User: The target is an enoyl-CoA hydratase/isomerase family protein from Actinomycetes.

Target sequence: MSVTSTWNTLDVSVDGRVAWVRFDRPHRRNGVTTEMAVEMYGALTQIAALDSVSVLVLTGNGDTFCPGADLRAAADDPEAGRALPDPEVYHSARLLREMPAVTLAAVNGACAGAGFAWASACDLRVAAASARFATAFIAVGLPGELGLAWTLPRSVGASRARELMFLSPKIDAQTAHEYGLVSQVWPAESFHAELDRLVAELAGRRPEAVRLMKQSLVEAEGLGLGDYITAESARYLALLTGDGADLVRARLSGRGAGLGRPGEPA

Starting nanobody: EVQLVESGGGVVQPGGSLRLSCAASGFTYRIILMAWYRQAAGIERELIASITLFGQLLIVDSVKGRFTISRDNSENTMYLQMNSLRAEDTGLYYCARVGFSRGGKKYWGQGTLVTVSS

Co-folded model of the target and the binder:
Amino acid sequence: MSVTSTWNTLDVSVDGRVAWVRFDRPHRRNGVTTEMAVEMYGALTQIAALDSVSVLVLTGNGDTFCPGADLRAAADDPEAGRALPDPEVYHSARLLREMPAVTLAAVNGACAGAGFAWASACDLRVAAASARFATAFIAVGLPGELGLAWTLPRSVGASRARELMFLSPKIDAQTAHEYGLVSQVWPAESFHAELDRLVAELAGRRPEAVRLMKQSLVEAEGLGLGDYITAESARYLALLTGDGADLVRARLSGRGAGLGRPGEPA
Amino acid sequence: EVQLVESGGGVVQPGGSLRLSCAASGFTYRIILMAWYRQAAGIERELIASITLFGQLLIVDSVKGRFTISRDNSENTMYLQMNSLRAEDTGLYYCARVGFSRGGKKYWGQGTLVTVSS
């Protein structure tokens, strides 16, 4: 599907199953303005509604990912800098976490503040070796935004999340990997090639399986184990009787080992 | 419960114009994304255009320059202005809203039929 949308602060493209959202203020190191925050919400809302898209990649044009607020833009136009966004705009982080597509933050450079929070909201995170991370909010007198206090402990653990948020250290990509924030770190010269390979792997997955897997992970974050198993099982059994059932059964019978038939008593 | 009601479909000659409307009712909060889908005979519904609460547009290239989407947030009404209509534009046009708290689930109107024939 070929689509057209116009953005001032983002470079957005959809190519088959993959949507690319690139921060596109490289002359300001992709610093966040109210316009960018509103545009992030709009772009993610539109992409989340595209059934053909199973992978969303969030990254930055130029040599930065997103270092948080563009404080110089706020200083240069104080009236624009004081314009508060509609509260719904902050749910761009929720869209990254909960949209049907798998979301991947490709952290190509500096990642701080709102940029850190958006990356933390994605399903997956990878980094260039040159990337640097800081939550940054406490250093400018703010408590955080975009769901960071909710998402960060779920990747690095509660103790580490408190350290990163209260102390706001600048950490390198290797440290971010050791903490569990990013799953892979790639040299700068191979970053785009490795990213393209990972994206192709994700896009090669069956889109319905990606959507349902994502739904399961989202539900699990909000349910107790018993309620989650009830919801999961209803969805799983419906797959065995729905339009995709023949494909699922063929794959299960072709595996040869270790799997019982779904829905059959032990 | 939110209801979506499409109107404005009809029969039109090639090169003609139609304006579709979708009225949303029965809700207590703002609708984040509204969209138009089209279903031709024997084909799955396809997205035509969408518009966010903040007026940001998405339009598929096959209708770009011919179709314009807009919305009136105070009335929760969305419009599709269709110009330079072609035979391949014939189909059932659905209004949709998307609920992201339910994994991007779509809620549909009943559809309004557009027939482009000489």
């Amino acid at each position: 599907m070929s689509v057209t949308s116009t953005w001032n602060t983002l470079d957005v493209s959809v190519d088959g199953r993959v949507a690319w959202v690139r921060f596109d203020r490289p002359h300001r190191r992709n610093g966040v303005t109210t316009e960018m925050a509103v545009e992030m919400y709009g772009a993610l809302t539109q992409i989340a509604a595209l059934d053909s898209v199973s992978v969303l990649v969030l990254t930055g044009n130029g040599d930065t990912f997103c270092p948080g607020a563009d404080l110089r833009a706020a200083a240069d136009d104080p009236e624009a800098g004081r314009a508060l966004p509609d509260p719904e705009v902050y749910h761009s982080a929720r869209l990254l976490r909960e949209m049907p597509a798998v979301t991947l933050a490709a952290v190509n450079g500096a990642c701080a503040g709102a940029g850190f929070a958006w990356a933390s909201a994605c399903d997956l995170r990878v980094a260039a070796a040159s990337a640097r991370f800081a939550t940054a909010f406490i250093a400018v007198g703010l408590p955080g935004e975009l769901g960071l206090a909710w998402t960060l402990p779920r990747s690095v653990g509660a103790s580490r999340a408190r350290e990163l948020m209260f102390l706001s250290p600048k950490i390198d990509a290797q440290t971010a990997h050791e903490y569990g924030l990013v799953s892979q770190v790639w040299p700068a010269e191979s970053f785009h090639a490795e990213l393209d390979r990972l994206v192709a792997e994700l896009a090669g997955r069956r889109p319905e399986a990606v959507r349902l897997m994502k739904q399961s992970l989202v539900e699990a974050e909000g349910l107790g184990l018993g309620d989650y198993i009830t919801a999961e099982s209803a969805r799983y059994l419906a797959l065995l009787t729905g339009d995709g059932a023949d494909l699922v059964r063929a794959r299960l019978s072709g595996r040869g080992a270790g799997l019982g038939r779904p829905g059959e008593p032990a | 419960e939110v209801q979506l009601v499409e109107s404005g479909g009809g029969v039109v000659q090639p090169g003609g114009s139609l304006r579709l409307s979708c009225a949303a009712s029965g809700f207590t909060y703002r609708i984040i994304l509204m969209a138009w889908y089209r279903q031709a005979a024997g084909i799955e519904r396809e997205l035509i255009a969408s518009i966010t609460l903040f007026g940001q547009l998405l339009i598929v290239d096959s209708v770009k320059g011919r179709f314009t989407i807009s919305r009136d947030n105070s009335e929760n009404t969305m419009y599709l202005q269709m110009n330079s209509l072609r035979a391949e534009d014939t189909g059932l046009y659905y209004c949709a809203r998307v609920g992201f708290s339910r994994g991007g689930k779509k809620y549909w109107g009943q559809g309004t039929l557009v027939t482009v024939s000489s």

Advisor: All structures and binding effects here are computed predictions that only experiments could confirm.

User: Numbering each chain sequentially, what do R30A in the binder's CDR1 and G104Y in its CDR3 do?

Advisor: Predicted affinity is about the same, so the starting design remains the template, the best design so far. A30 gives up arginine's salt bridge with target D86. Y104 packs against target A48 and P100 and hydrogen bonds to the A48 backbone, where glycine only grazed P100. The gains and losses may offset each other.

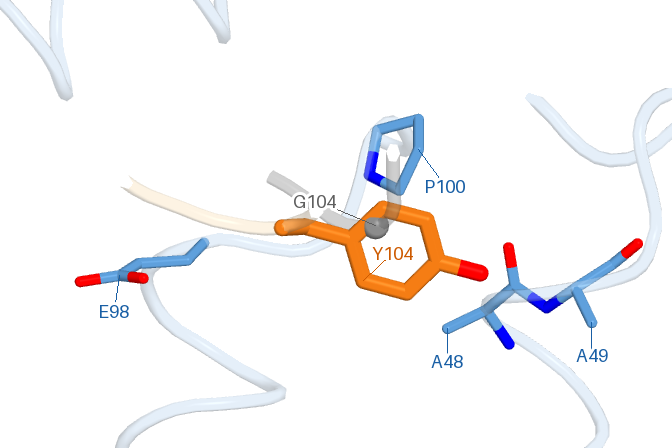
G104Y near target A48, A49 and P100, with the old binder laid onto the new pose, the old side chain gray, the new one orange and target residues blue. Here and below, any dashes link polar atoms that lie close in one sampled model; the text goes by what most predictions agree on, which may be fewer bonds.

User: What about Q56I in CDR2?

Advisor: It brings a large predicted loss, and the template stays. Binder Q56 lies against target W7 and hydrogen bonds to the target's V38 backbone. Isoleucine's side chain cannot make that bond, which may matter, but the mutant has no reliable modelled pose, so its contacts are unknown.

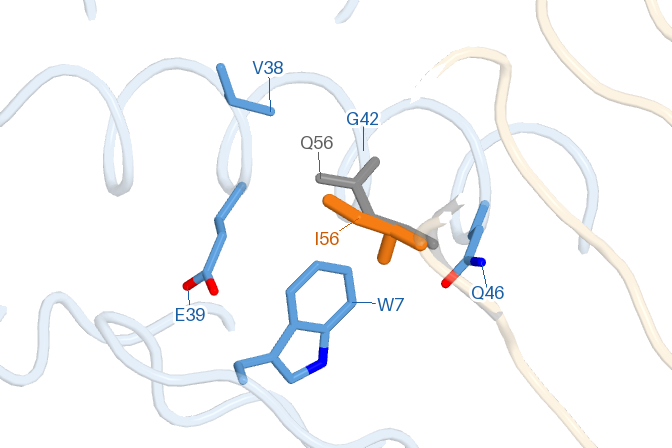
Q56I beside target W7, V38, G42 and Q46.

User: How does I32Y in CDR1 fare with I59T in CDR2?

Advisor: This mutant is far less likely to bind, by the model, and is dropped. In the template, I32 rests on target Y41 and E88, while I59 makes a backbone-to-backbone hydrogen bond with target T4. Tyrosine might be too bulky at 32, but the mutant cannot be placed with confidence, and either substitution could be responsible.

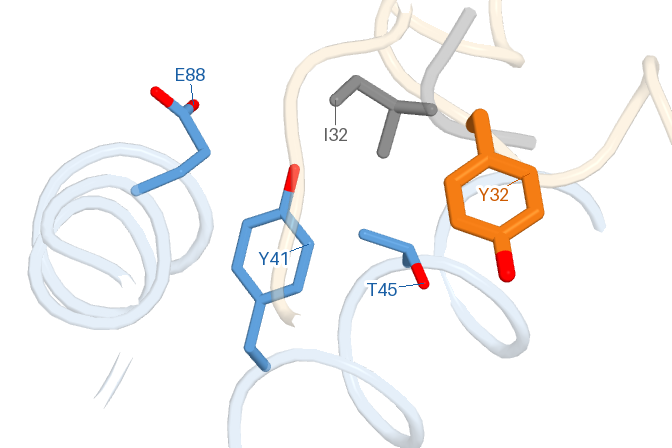
I32Y beside target Y41, T45 and E88.

User: And I32L together with S50A in CDR2?

Advisor: Predicted affinity is much lower, so neither is kept. Binder L32 still touches target E88 but loses Y41, and A50 lacks serine's faint contact with target Q46. Leucine and isoleucine are the same size, so branching may matter at 32, though the missing hydroxyl at 50 could also contribute.

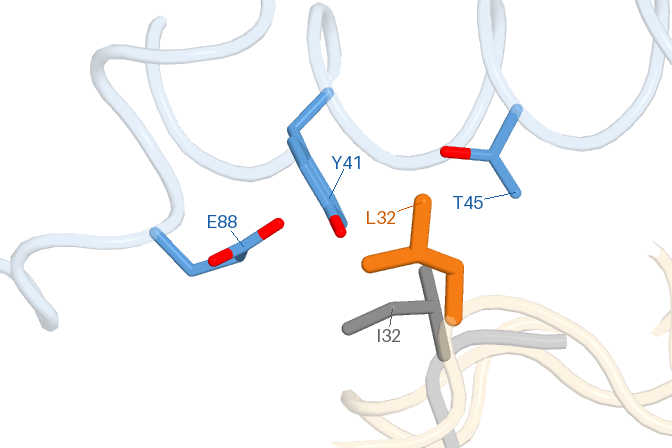
I32L with target Y41, T45 and E88.

User: What does F54Y in CDR2 do?

Advisor: It makes a poorer predicted binder, and the template is unchanged. Binder F54 packs against target V38, Y41, D86 and V89, whereas tyrosine keeps only V38 and V89. The added hydroxyl seems to fit poorly on this largely nonpolar patch.

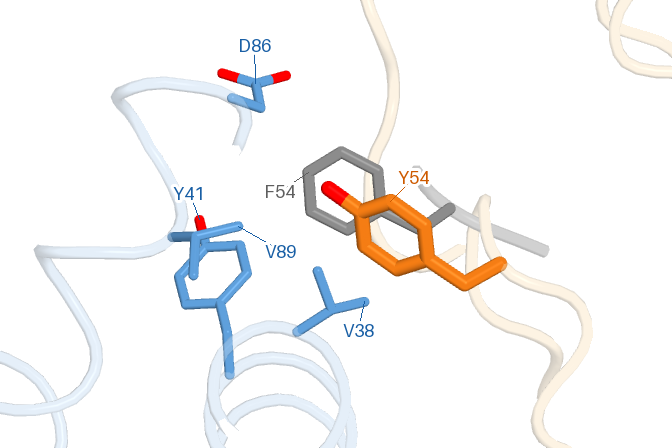
F54Y among target V38, Y41, D86 and V89.

User: What happens with L57K in CDR2 and V98F in CDR3?

Advisor: The pair gives a predicted gain and becomes the template. Binder residue 57 hydrogen bonds to target Q46 through its backbone with either side chain. F98 sits on target A49 as valine did, and binder F100 now reaches A49 too. A broad ring may cover that small alanine more fully, but the effect of K57 cannot be separated out.

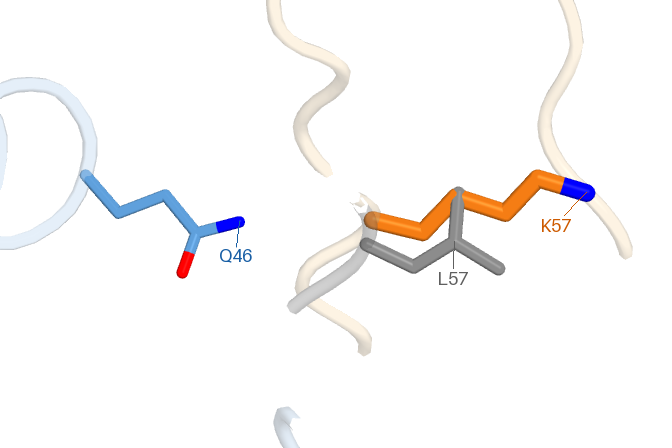
L57K next to target Q46.

User: On that template, what about I59Y and F98Y?

Advisor: Predicted affinity is essentially unchanged, so the template keeps I59 and F98. Y98 touches target A48 as well as A49, while Y59 loses the backbone hydrogen bond to target T4 and only brushes the target's N-terminus. Position 98 appears to accept either ring, unless opposing effects are cancelling.

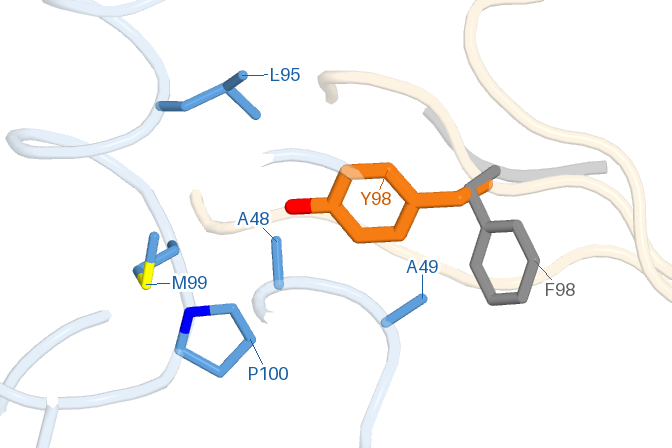
F98Y near target A48, A49, L95 and P100.

User: How does F54L do?

Advisor: Predicted affinity is higher, and L54 joins the template. Leucine keeps target Y41 and D86 while letting go of V38 and V89. Nearby, binder T52 gains target T45, binder Q56 gains target G42, and the binder's K57 backbone bonds to target S5. Binder I32 loses its packing on target Y41 and E88, and Q56 its backbone bond to target Q46. The smaller side chain may let CDR2 settle more favorably overall.

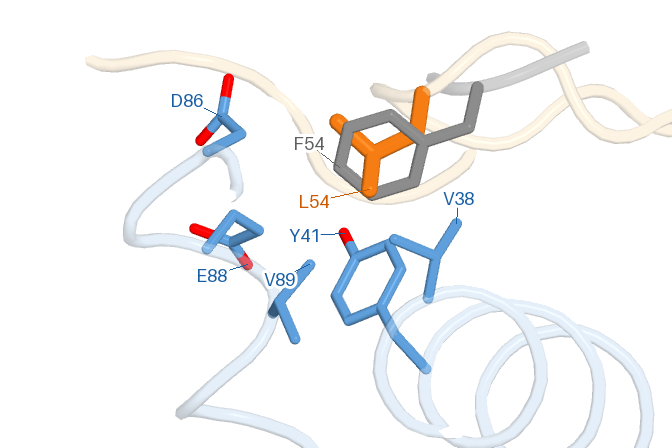
F54L among target V38, Y41, D86, E88 and V89.

User: What about L54W combined with I59Y?

Advisor: The result is a predicted loss, and neither is carried forward. W54 contacts target V38, Y41 and V89 but leaves D86, while Y59 retains a backbone bond to target T4. Binder T52 comes off target T45, and binder Q56 loses its bond to target V38. This fits a preference for leucine over large rings at 54, although Y59 may share the cost.

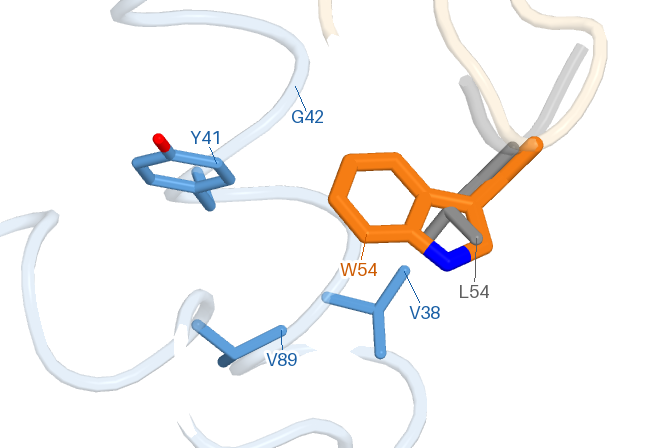
L54W near target V38, Y41, G42 and V89, with the old binder laid onto the new pose.

User: What does K106L in CDR3 do?

Advisor: The mutant is a much poorer predicted binder, so K106 stays. Lysine forms a salt bridge with target D51 and a hydrogen bond to the target's A49 backbone. Leucine can make neither and finds no lasting contact. The pose also shifts, with binder R30 trading target D86 for E79, which suggests that the lysine helps hold the binder in position.

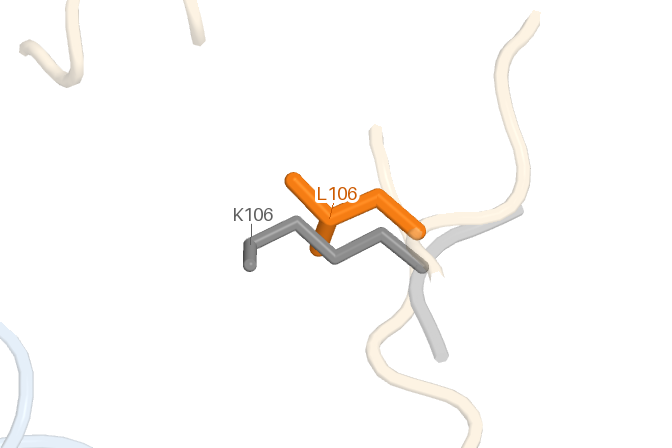
K106L, with the old binder laid onto the new pose and no target residue close enough to draw.

User: And L54I with F100E in CDR3?

Advisor: Predicted affinity falls sharply, and the template stands. I54 keeps leucine's contacts with target Y41 and D86 and adds E88. Binder F100 lies against target H91, R94 and L95, whereas E100 forms a salt bridge with R94 but sits near the negative charge of target E88. Repulsion and lost nonpolar packing plausibly outweigh the new bridge, though I54 is not tested alone.

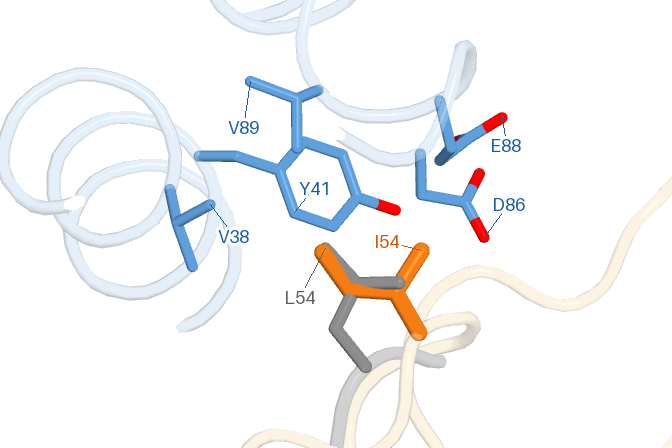
L54I beside target Y41, D86 and E88.

User: How do R30N and F100L fare together?

Advisor: This mutant is more likely to bind, by the model, and becomes the template. N30 gives up the salt bridge with target D86 and has no steady partner. L100 keeps target R94 and L95 and exchanges H91 for E98. Leucine may fit better against L95 and the nonpolar stems of its charged neighbors, but the gain belongs to the pair.

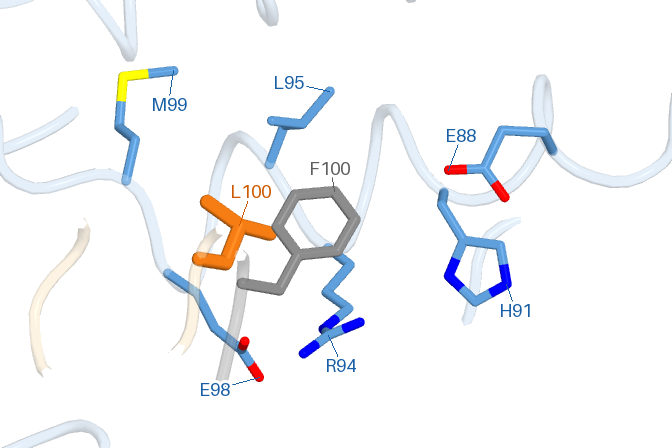
F100L near target H91, R94, L95 and E98.

User: What about F98V with L100F?

Advisor: There is a large predicted loss, so the template keeps F98 and L100. Where F98 covers target A48 and A49, valine scarcely reaches A49. F100 returns to target H91 and leaves E98. Each substitution undoes half of an earlier favorable pair, which suggests that F98, L100 or both contributed to those gains.

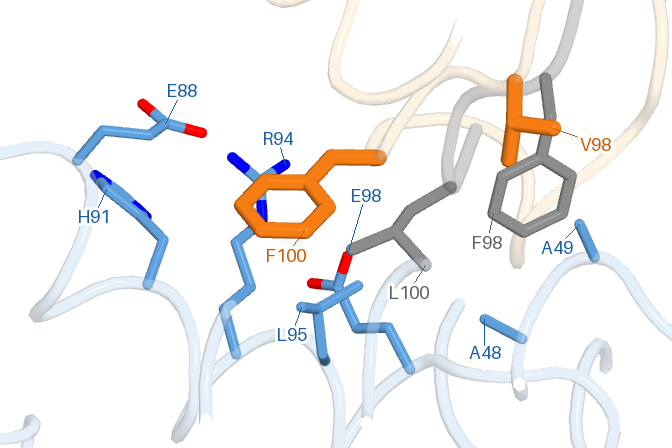
L100F and F98V with target A48, A49, H91, R94, L95 and E98.

User: What happens with Q56Y plus R102L in CDR3?

Advisor: Predicted affinity is far lower, and neither is kept. Y56 packs against target W7, V38 and G42 but lacks glutamine's hydrogen bond to the V38 backbone. Binder R102 only grazes target Q215, and leucine makes no stable contact there. Since Q56I alone also fares badly, losing glutamine is the likelier cause.

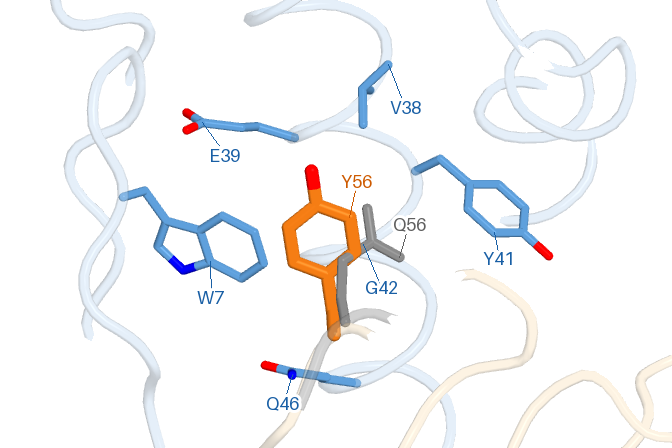
Q56Y beside target W7, V38 and G42.

User: Which design ranks highest overall?

Advisor: The one carrying R30N, F54L, L57K, V98F and F100L. It is a far better predicted binder than the start, and its interface is modelled with confidence.

Its sequence: EVQLVESGGGVVQPGGSLRLSCAASGFTYNIILMAWYRQAAGIERELIASITLLGQKLIVDSVKGRFTISRDNSENTMYLQMNSLRAEDTGLYYCARFGLSRGGKKYWGQGTLVTVSS

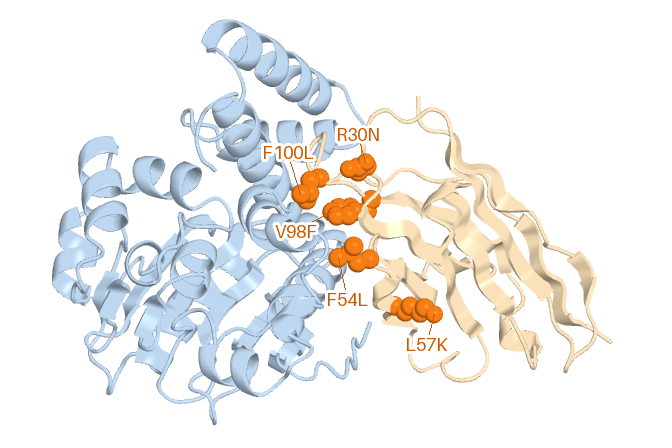
The whole final complex, with the target pale blue, the binder pale orange and side chains that differ from the start as orange spheres.

User: What does this target want from a binder?

Advisor: The predictions favor well-fitted nonpolar side chains along the target's helices, supported by two polar anchors. Binder I32, L33 and T52 gather on target T45, with L33 also reaching A49, while binder L53 and L58 touch target E88 and V3 respectively. Leucine is favored at 54, against target Y41, D86 and E88. Paired substitutions point to an aromatic ring at 98, over target A48 and A49, and to leucine at 100, against target R94, L95 and E98.

The anchors are binder Q56, bonded to the target's V38 backbone, and binder K106, bonded to target D51 and the A49 backbone. The salt bridge from binder position 30 appears dispensable.

The predictions argue against replacing either anchor with a hydrophobic residue or placing large rings at 54. With less certainty, because these substitutions come in pairs, they also disfavor valine at 98, a negative charge at 100, and leucine or tyrosine at 32.